Interviewer: A tryptophan sits on a helix of bacterial acylphosphatase, next to a glycine-rich loop, and an 85-residue helical minibinder is modelled against that site.

The target sequence is: MNARAVREYALIEGEVQGVGFRWFVRSCALRFSLTGWVRNRCDGAVELEAQGEPAALEAFFELVREGPRFAEVRSLTRRRVGIESGYHFEIVF

The starting binder is: HETAEERAERERAEFQIDKEFFKDMAGELLRAIRAGASRRRLMRQYRALVDLTDEMAALSLSPSERRTLRAFRAIAARLKRLIDQ

In silico complex, binder last:
């Protein structure tokens, strides 16, 4: 475990379901070596937790804020959460 | 340098990921149609689904994968007809 790692929860609102958003997030997370998870919420939002180096998280969230084609991100909120052990970034259904 | 065999293995794996992706997106679109979502939202999802099939078509597909892609495009076309009803 790297003592500099941080973990964040994020809530993404907008036109973000049914457009491949979760798969886009996973792809970005793998590119930046982040661990965590992403899932659709029943209210139409996408939520995630991502853990890794602070600079990697910032770059990751720059891409997430942009979103994939056909997505429209209207709101992205982030908050710090506790570190968790784990080695993967998974889509939760 | 990636060998031809390594490229083929990577593209096989990529196709498998895209296949799961298609099934998930198609299922979401069908559910949205049945739930009475607006045409604007349905068409956004439909275009994303078609875009995925175009990305799949850009891979060097095996005969089996080409058959799968044809089926996926037929499914997308049926979903479009449902949107238009």

How do they meet?

Designer: The binder's first helix lies against the target's Trp23, Arg22 and the loop from Gly18 to Gly20. Its second helix covers the target's Val19 and Phe70, with charged partners nearby in Glu15, Arg69 and Glu72. Every structure and binding effect here comes from computation, not experiment.

Interviewer: Each variant is built on, and compared with, the best design so far. What does isoleucine do in place of Arg44, on the binder's second helix?

Designer: It is predicted to bind worse. The arginine lies against the target's Glu15, Val19 and Phe70, hydrogen-bonds to the Phe70 backbone and pairs with Glu72. Isoleucine yields no reliable pose, plausibly because a short hydrocarbon cannot supply those polar links.

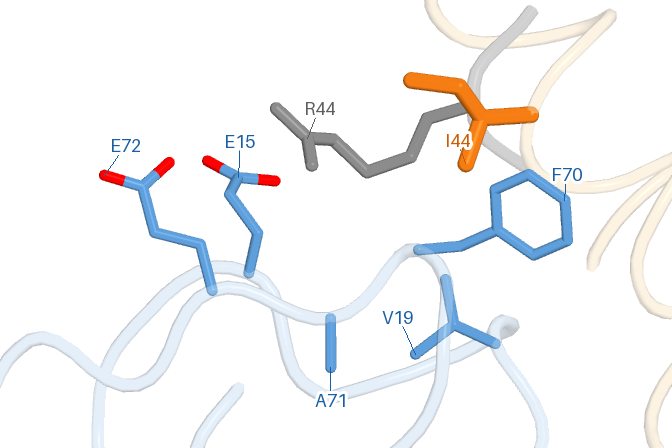
Isoleucine (orange) in place of Arg44 (gray), with target residues in blue, including Glu15, Val19, Phe70 and Glu72. Throughout, dashed lines are the polar contacts of just the one model drawn; some don't hold up in repeat predictions, and the text doesn't count them.

Interviewer: And phenylalanine in place of Arg47, a turn along?

Designer: Predicted binding is about unchanged. Both side chains rest on the target's Phe70, which suggests that covering the ring matters more here than charge. Arginine stays.

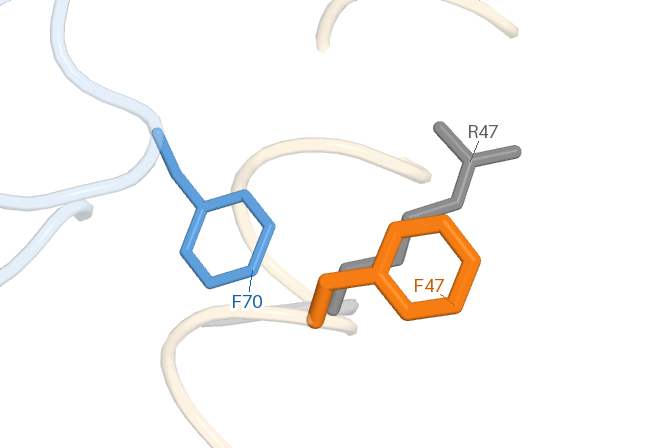
Phenylalanine in place of Arg47, beside the target's Phe70.

Interviewer: What about alanine in place of Asp24, on the first helix, together with tyrosine in place of Asp51, on the second?

Designer: The pair is computed to be unfavorable. The binder's Asp24 forms a salt bridge with the target's Arg22, while Asp51 pairs with the target's Arg69 and touches its Phe70. The variant has no dependable pose. Losing the acids is a likely cause, but the substitutions cannot be judged separately.

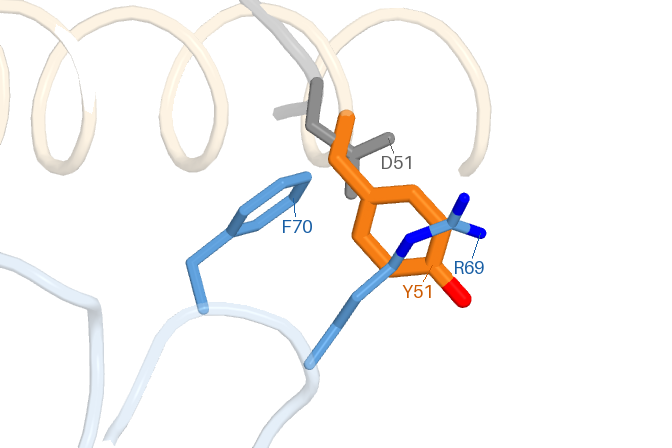
Tyrosine in place of Asp51, with the target's Arg69 and Phe70.

Interviewer: How does leucine fare in place of Arg40, early in the second helix?

Designer: The predicted effect is negative. The arginine pairs with the target's Glu72, though it also sits near the target's like-charged Arg74. Leucine would remove both attraction and repulsion. Perhaps the attraction counts for more, but the variant's placement is too uncertain to tell.

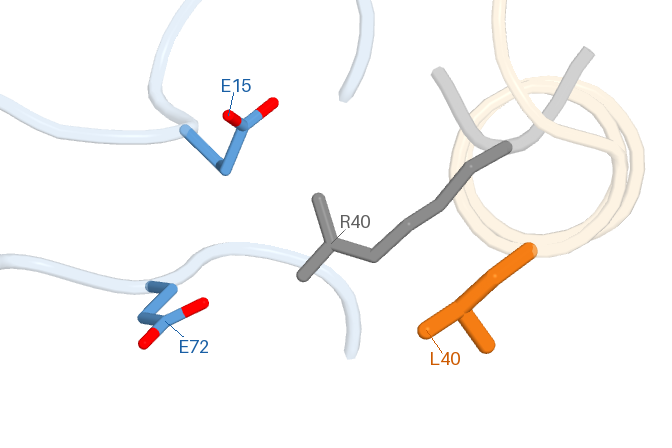
Leucine in place of Arg40, with the target's Glu15 and Glu72.

Interviewer: Suppose valine goes in place of Arg47?

Designer: That is predicted to diminish binding sharply, and no trustworthy pose emerges. Arginine and phenylalanine both reach the target's Phe70. Valine may be too short, and its branching next to the backbone also suits a helix poorly.

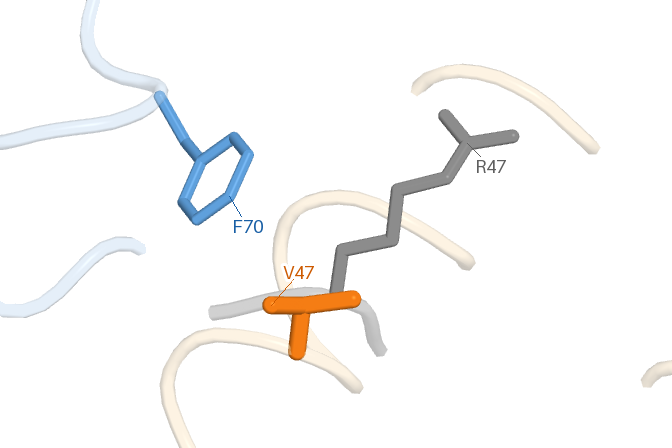
Valine in place of Arg47, with the target's Phe70.

Interviewer: What comes of leucine in place of Phe21, on the first helix, plus tryptophan in place of Arg47?

Designer: This variant is predicted to bind better, and both substitutions carry forward. The phenylalanine touches the target's Gly20 and Trp23, whereas leucine touches its Trp23 and Phe93. The new tryptophan offers a broad ring to the target's Phe70.

Elsewhere, the binder's Glu20 reaches the target's Phe93 and its Arg40 pairs with the target's Glu15, while its Met25 and Arg44 lose some packing. Neither substitution can claim the gain alone.

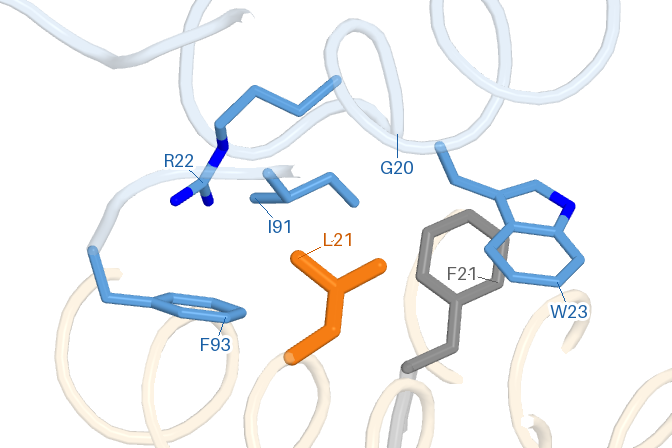
Leucine in place of Phe21, with target residues including Gly20, Trp23 and Phe93.

Interviewer: From there, what about arginine back in place of Trp47, with glutamate in place of Asp51?

Designer: Together they are predicted to diminish binding. Arginine still meets the target's Phe70, and glutamate keeps the bridge to its Arg69 while also touching Phe70. The binder's Glu20 and Leu21 lose the target's Phe93, which may contribute, though either substitution could be responsible.

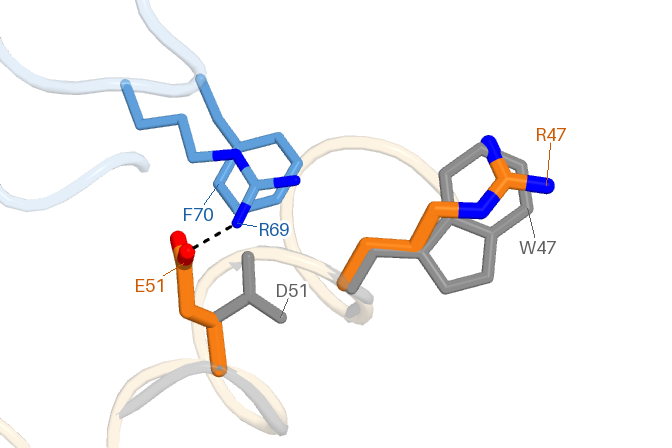
Arginine in place of Trp47 and glutamate in place of Asp51, near the target's Arg69 and Phe70, with the old binder laid onto the new pose.

Interviewer: And leucine in place of Asp24?

Designer: The predicted effect is strongly negative. In the best design so far, this aspartate pairs with the target's Arg22 and touches its Phe93. With leucine, the binder cannot be placed reliably. A similarly sized hydrocarbon is presumably a poor partner for that arginine's charge.

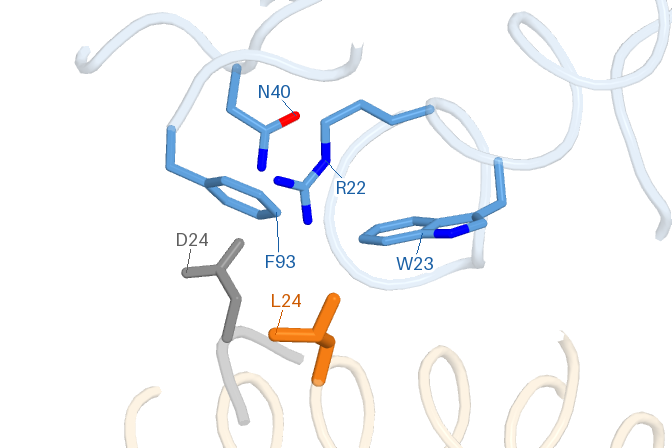
Leucine in place of Asp24, with the target's Arg22, Trp23, Asn40 and Phe93.

Interviewer: What does glutamate in place of Asp51 do by itself?

Designer: It is computed to be unfavorable. The bridge to the target's Arg69 survives and contact with its Phe70 is added, but the binder's Arg44 comes off that ring and its Leu21 leaves the target's Phe93. The longer acid may shift the fit. It could also account for the earlier paired result, leaving the value of the binder's Trp47 unsettled.

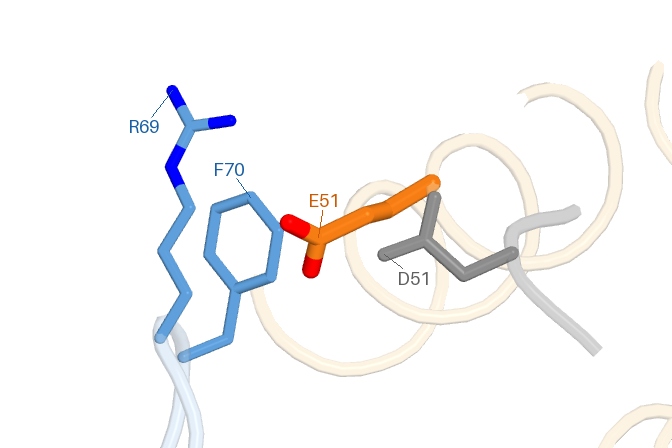
Glutamate in place of Asp51, with the target's Arg69 and Phe70.

Interviewer: How about methionine in place of Gln45, on the second helix?

Designer: That is predicted to boost binding, and it is kept. Both residues lie against the target's Gly18. Glycine leaves its backbone exposed, and a flexible nonpolar chain may cover it more comfortably than an amide. The binder's Met25 also reaches that glycine, although its Arg44 loses the bridge to the target's Glu72.

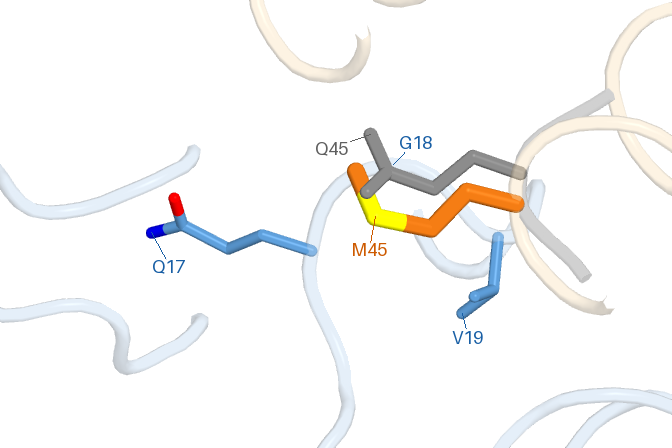
Methionine in place of Gln45, with the target's Gln17, Gly18 and Val19.

Interviewer: What happens with glutamine in place of Leu21?

Designer: The predicted effect is positive, making this the best design so far. Leucine by now touches the target's Arg22, Trp23, Ile91 and Phe93, while glutamine keeps only Trp23. However, the binder's Ile17 and Glu20 now settle against that tryptophan, and its Asp24 hydrogen-bonds to it. Gathering around the ring seems to outweigh the losses, which include a bridge from the binder's Glu14 to the target's Arg26.

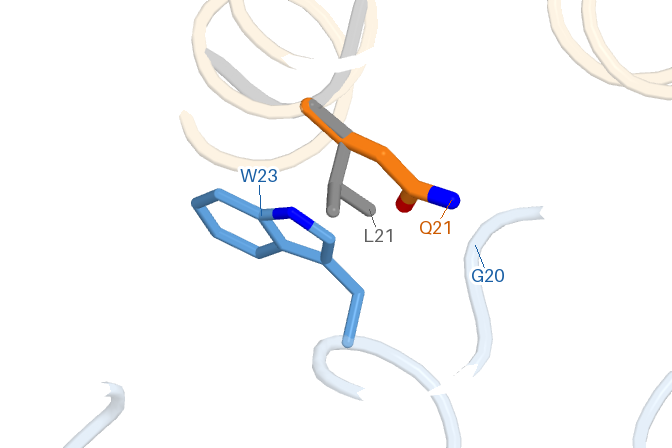
Glutamine in place of Leu21, near the target's Gly20 and Trp23, with the old binder laid onto the new pose.

Interviewer: And methionine in place of both Gln21 and Asp51?

Designer: That variant is predicted to bind far worse. The binder's Met21 still touches the target's Trp23, but its Asp24 loses hold of that ring. Its Met51 lies against the target's Arg69 and Phe70 without a salt bridge. Either loss could matter, and new bridges to the target's Glu15 apparently do not compensate.

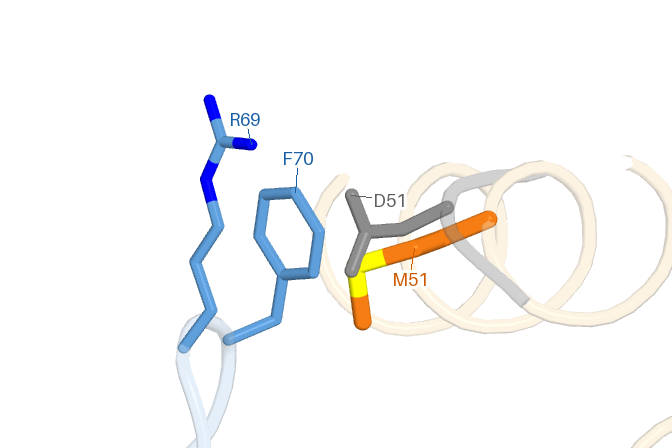
Methionine in place of Asp51, with the target's Arg69 and Phe70.

Interviewer: What about isoleucine in place of Ala48, on the second helix?

Designer: It is computed to be highly unfavorable. Like alanine, it contacts the target's Val19 and Phe70, but the binder's Arg44 loses its links to the target's Phe70 backbone and Glu72, both present in the best design so far. The added bulk probably disturbs a close fit.

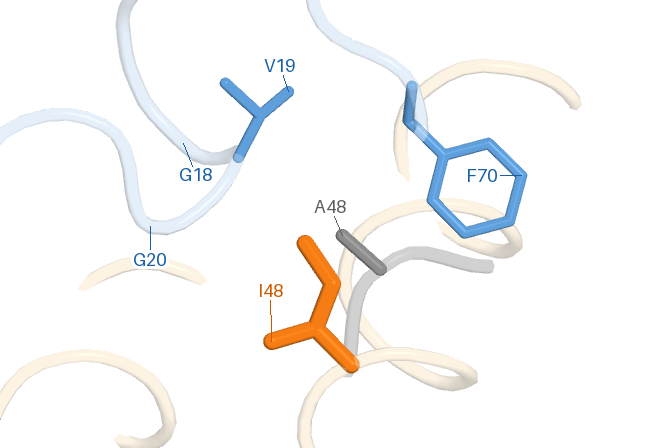
Isoleucine in place of Ala48, with the target's Gly18, Val19, Gly20 and Phe70.

Interviewer: And tyrosine in place of Ala48?

Designer: This is predicted to diminish binding greatly. Tyrosine touches the target's Gly20 as well as Val19 and Phe70, while the binder's Met25 loses both Val19 and Gly20. The ring seems to take its neighbor's space, again suggesting room for only a small residue.

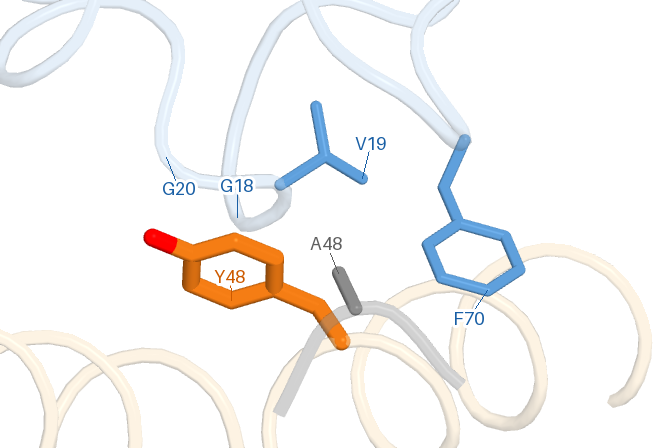
Tyrosine in place of Ala48, with the target's Gly18, Val19, Gly20 and Phe70.

Interviewer: On the third helix, what does isoleucine do in place of Thr68?

Designer: The predicted effect is essentially neutral. Neither residue makes lasting contact with the target, and threonine stays.

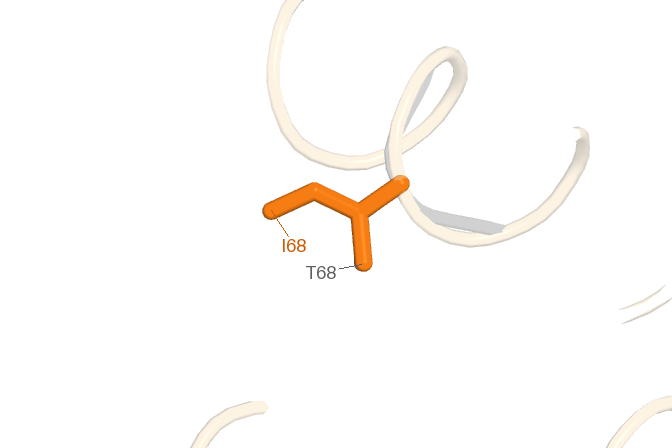
Isoleucine in place of Thr68, with no target residue near enough to draw.

Interviewer: How does lysine fare in place of Met45?

Designer: It is predicted to bind much worse. Methionine's packing against the target's Gly18 gives way to a hydrogen bond with its Gln17 backbone, and the binder's Ile17 slips off the target's Trp23. That bond may not repay the cost of partly burying a charge where neutral glutamine and methionine both fit.

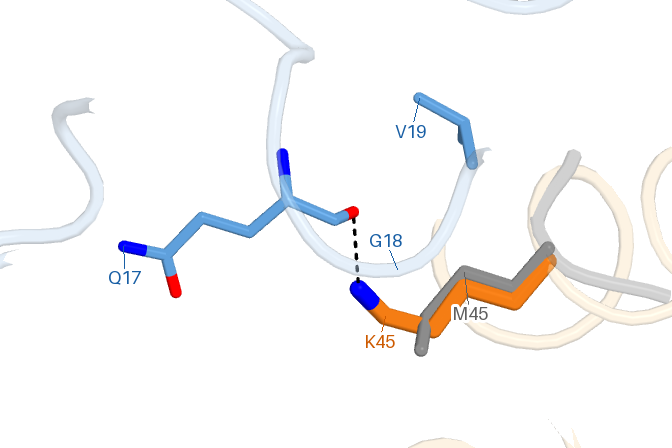
Lysine in place of Met45, with the target's Gln17, Gly18 and Val19.

Interviewer: What about glycine in place of Gln21?

Designer: The substitution is computed to be very unfavorable. Glycine only grazes the target's Trp23, where glutamine rests against it. The binder's Ile17 also loses that ring, and its Asp24 loses the hydrogen bond to it. A side chain seems necessary to support this cluster, and glycine may loosen the helix too.

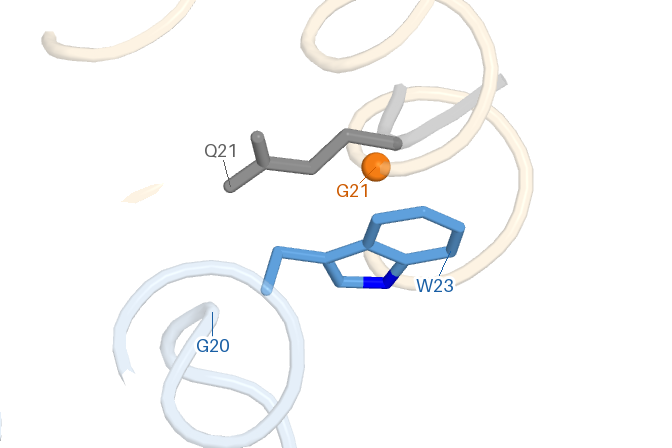
Glycine in place of Gln21, with the target's Gly20 and Trp23.

Interviewer: And glutamate in place of Ile17, on the first helix?

Designer: The predicted effect is negative. Glutamate pairs with the target's Arg26 instead of covering its Trp23, and the binder's Glu20 leaves the ring as well. A salt bridge here is apparently worth less than the packing it replaces.

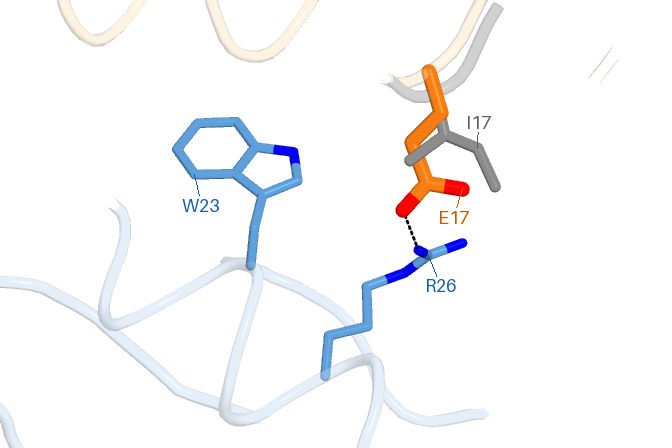
Glutamate in place of Ile17, with the target's Trp23 and Arg26.

Interviewer: What does serine do in place of Asp24?

Designer: It is predicted to diminish binding. Serine still touches the target's Trp23 but no longer hydrogen-bonds to it, and the salt bridge to its Arg22 becomes a hydrogen bond. The binder's Ile17 and Glu20 also lose the tryptophan. As with leucine, the missing charge is a likely cause.

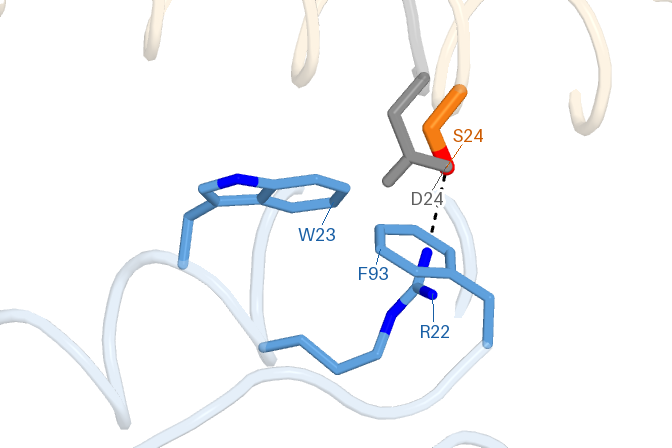
Serine in place of Asp24, with the target's Arg22, Trp23 and Phe93.

Interviewer: Which design comes out best overall?

Designer: The one with glutamine in place of Phe21, methionine in place of Gln45 and tryptophan in place of Arg47. It is predicted to bind far better than the start, with a confidently modelled interface.

Its sequence is: HETAEERAERERAEFQIDKEQFKDMAGELLRAIRAGASRRRLMRMYWALVDLTDEMAALSLSPSERRTLRAFRAIAARLKRLIDQ

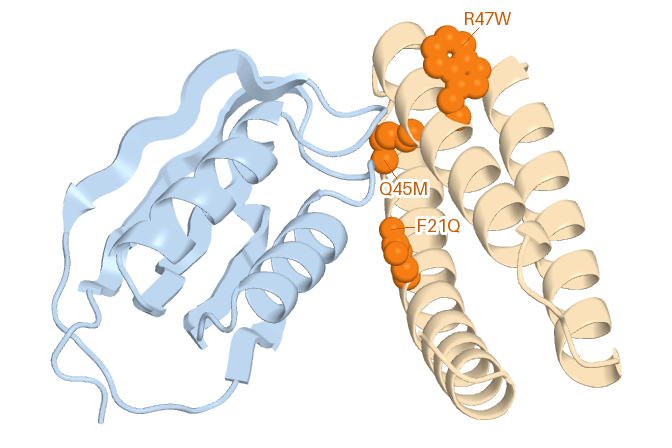
The whole final complex, with the target pale blue, the binder pale orange and the side chains that differ from the start as orange spheres.

Interviewer: So what does this target want from a binder?

Designer: On the first helix, the predictions favor surrounding the target's Trp23 with the binder's nonpolar Ile17 and polar Glu20, Gln21 and Asp24. Acids at binder positions 24 and 28 meet the target's Arg22, and methionine at 25 covers its Val19 and Gly20, though no variant tests positions 20, 25 or 28.

On the second helix, they favor arginine at 44 for the target's Phe70 backbone and Glu72, and methionine at 45 over its Gly18. Around the target's Phe70, they favor a long or aromatic side chain at 47, a small alanine at 48, and aspartate at 51 to pair with its Arg69. Arginine also fares better than leucine at 40, although the final contacts do not explain why.

The predictions argue against bulk at 48, lysine at 45, valine at 47, isoleucine at 44, glycine at 21 and glutamate at 17, and against removing the charge at 24 or lengthening the acid at 51. Throughout, they favor side chains that fit while leaving their neighbors' key contacts intact.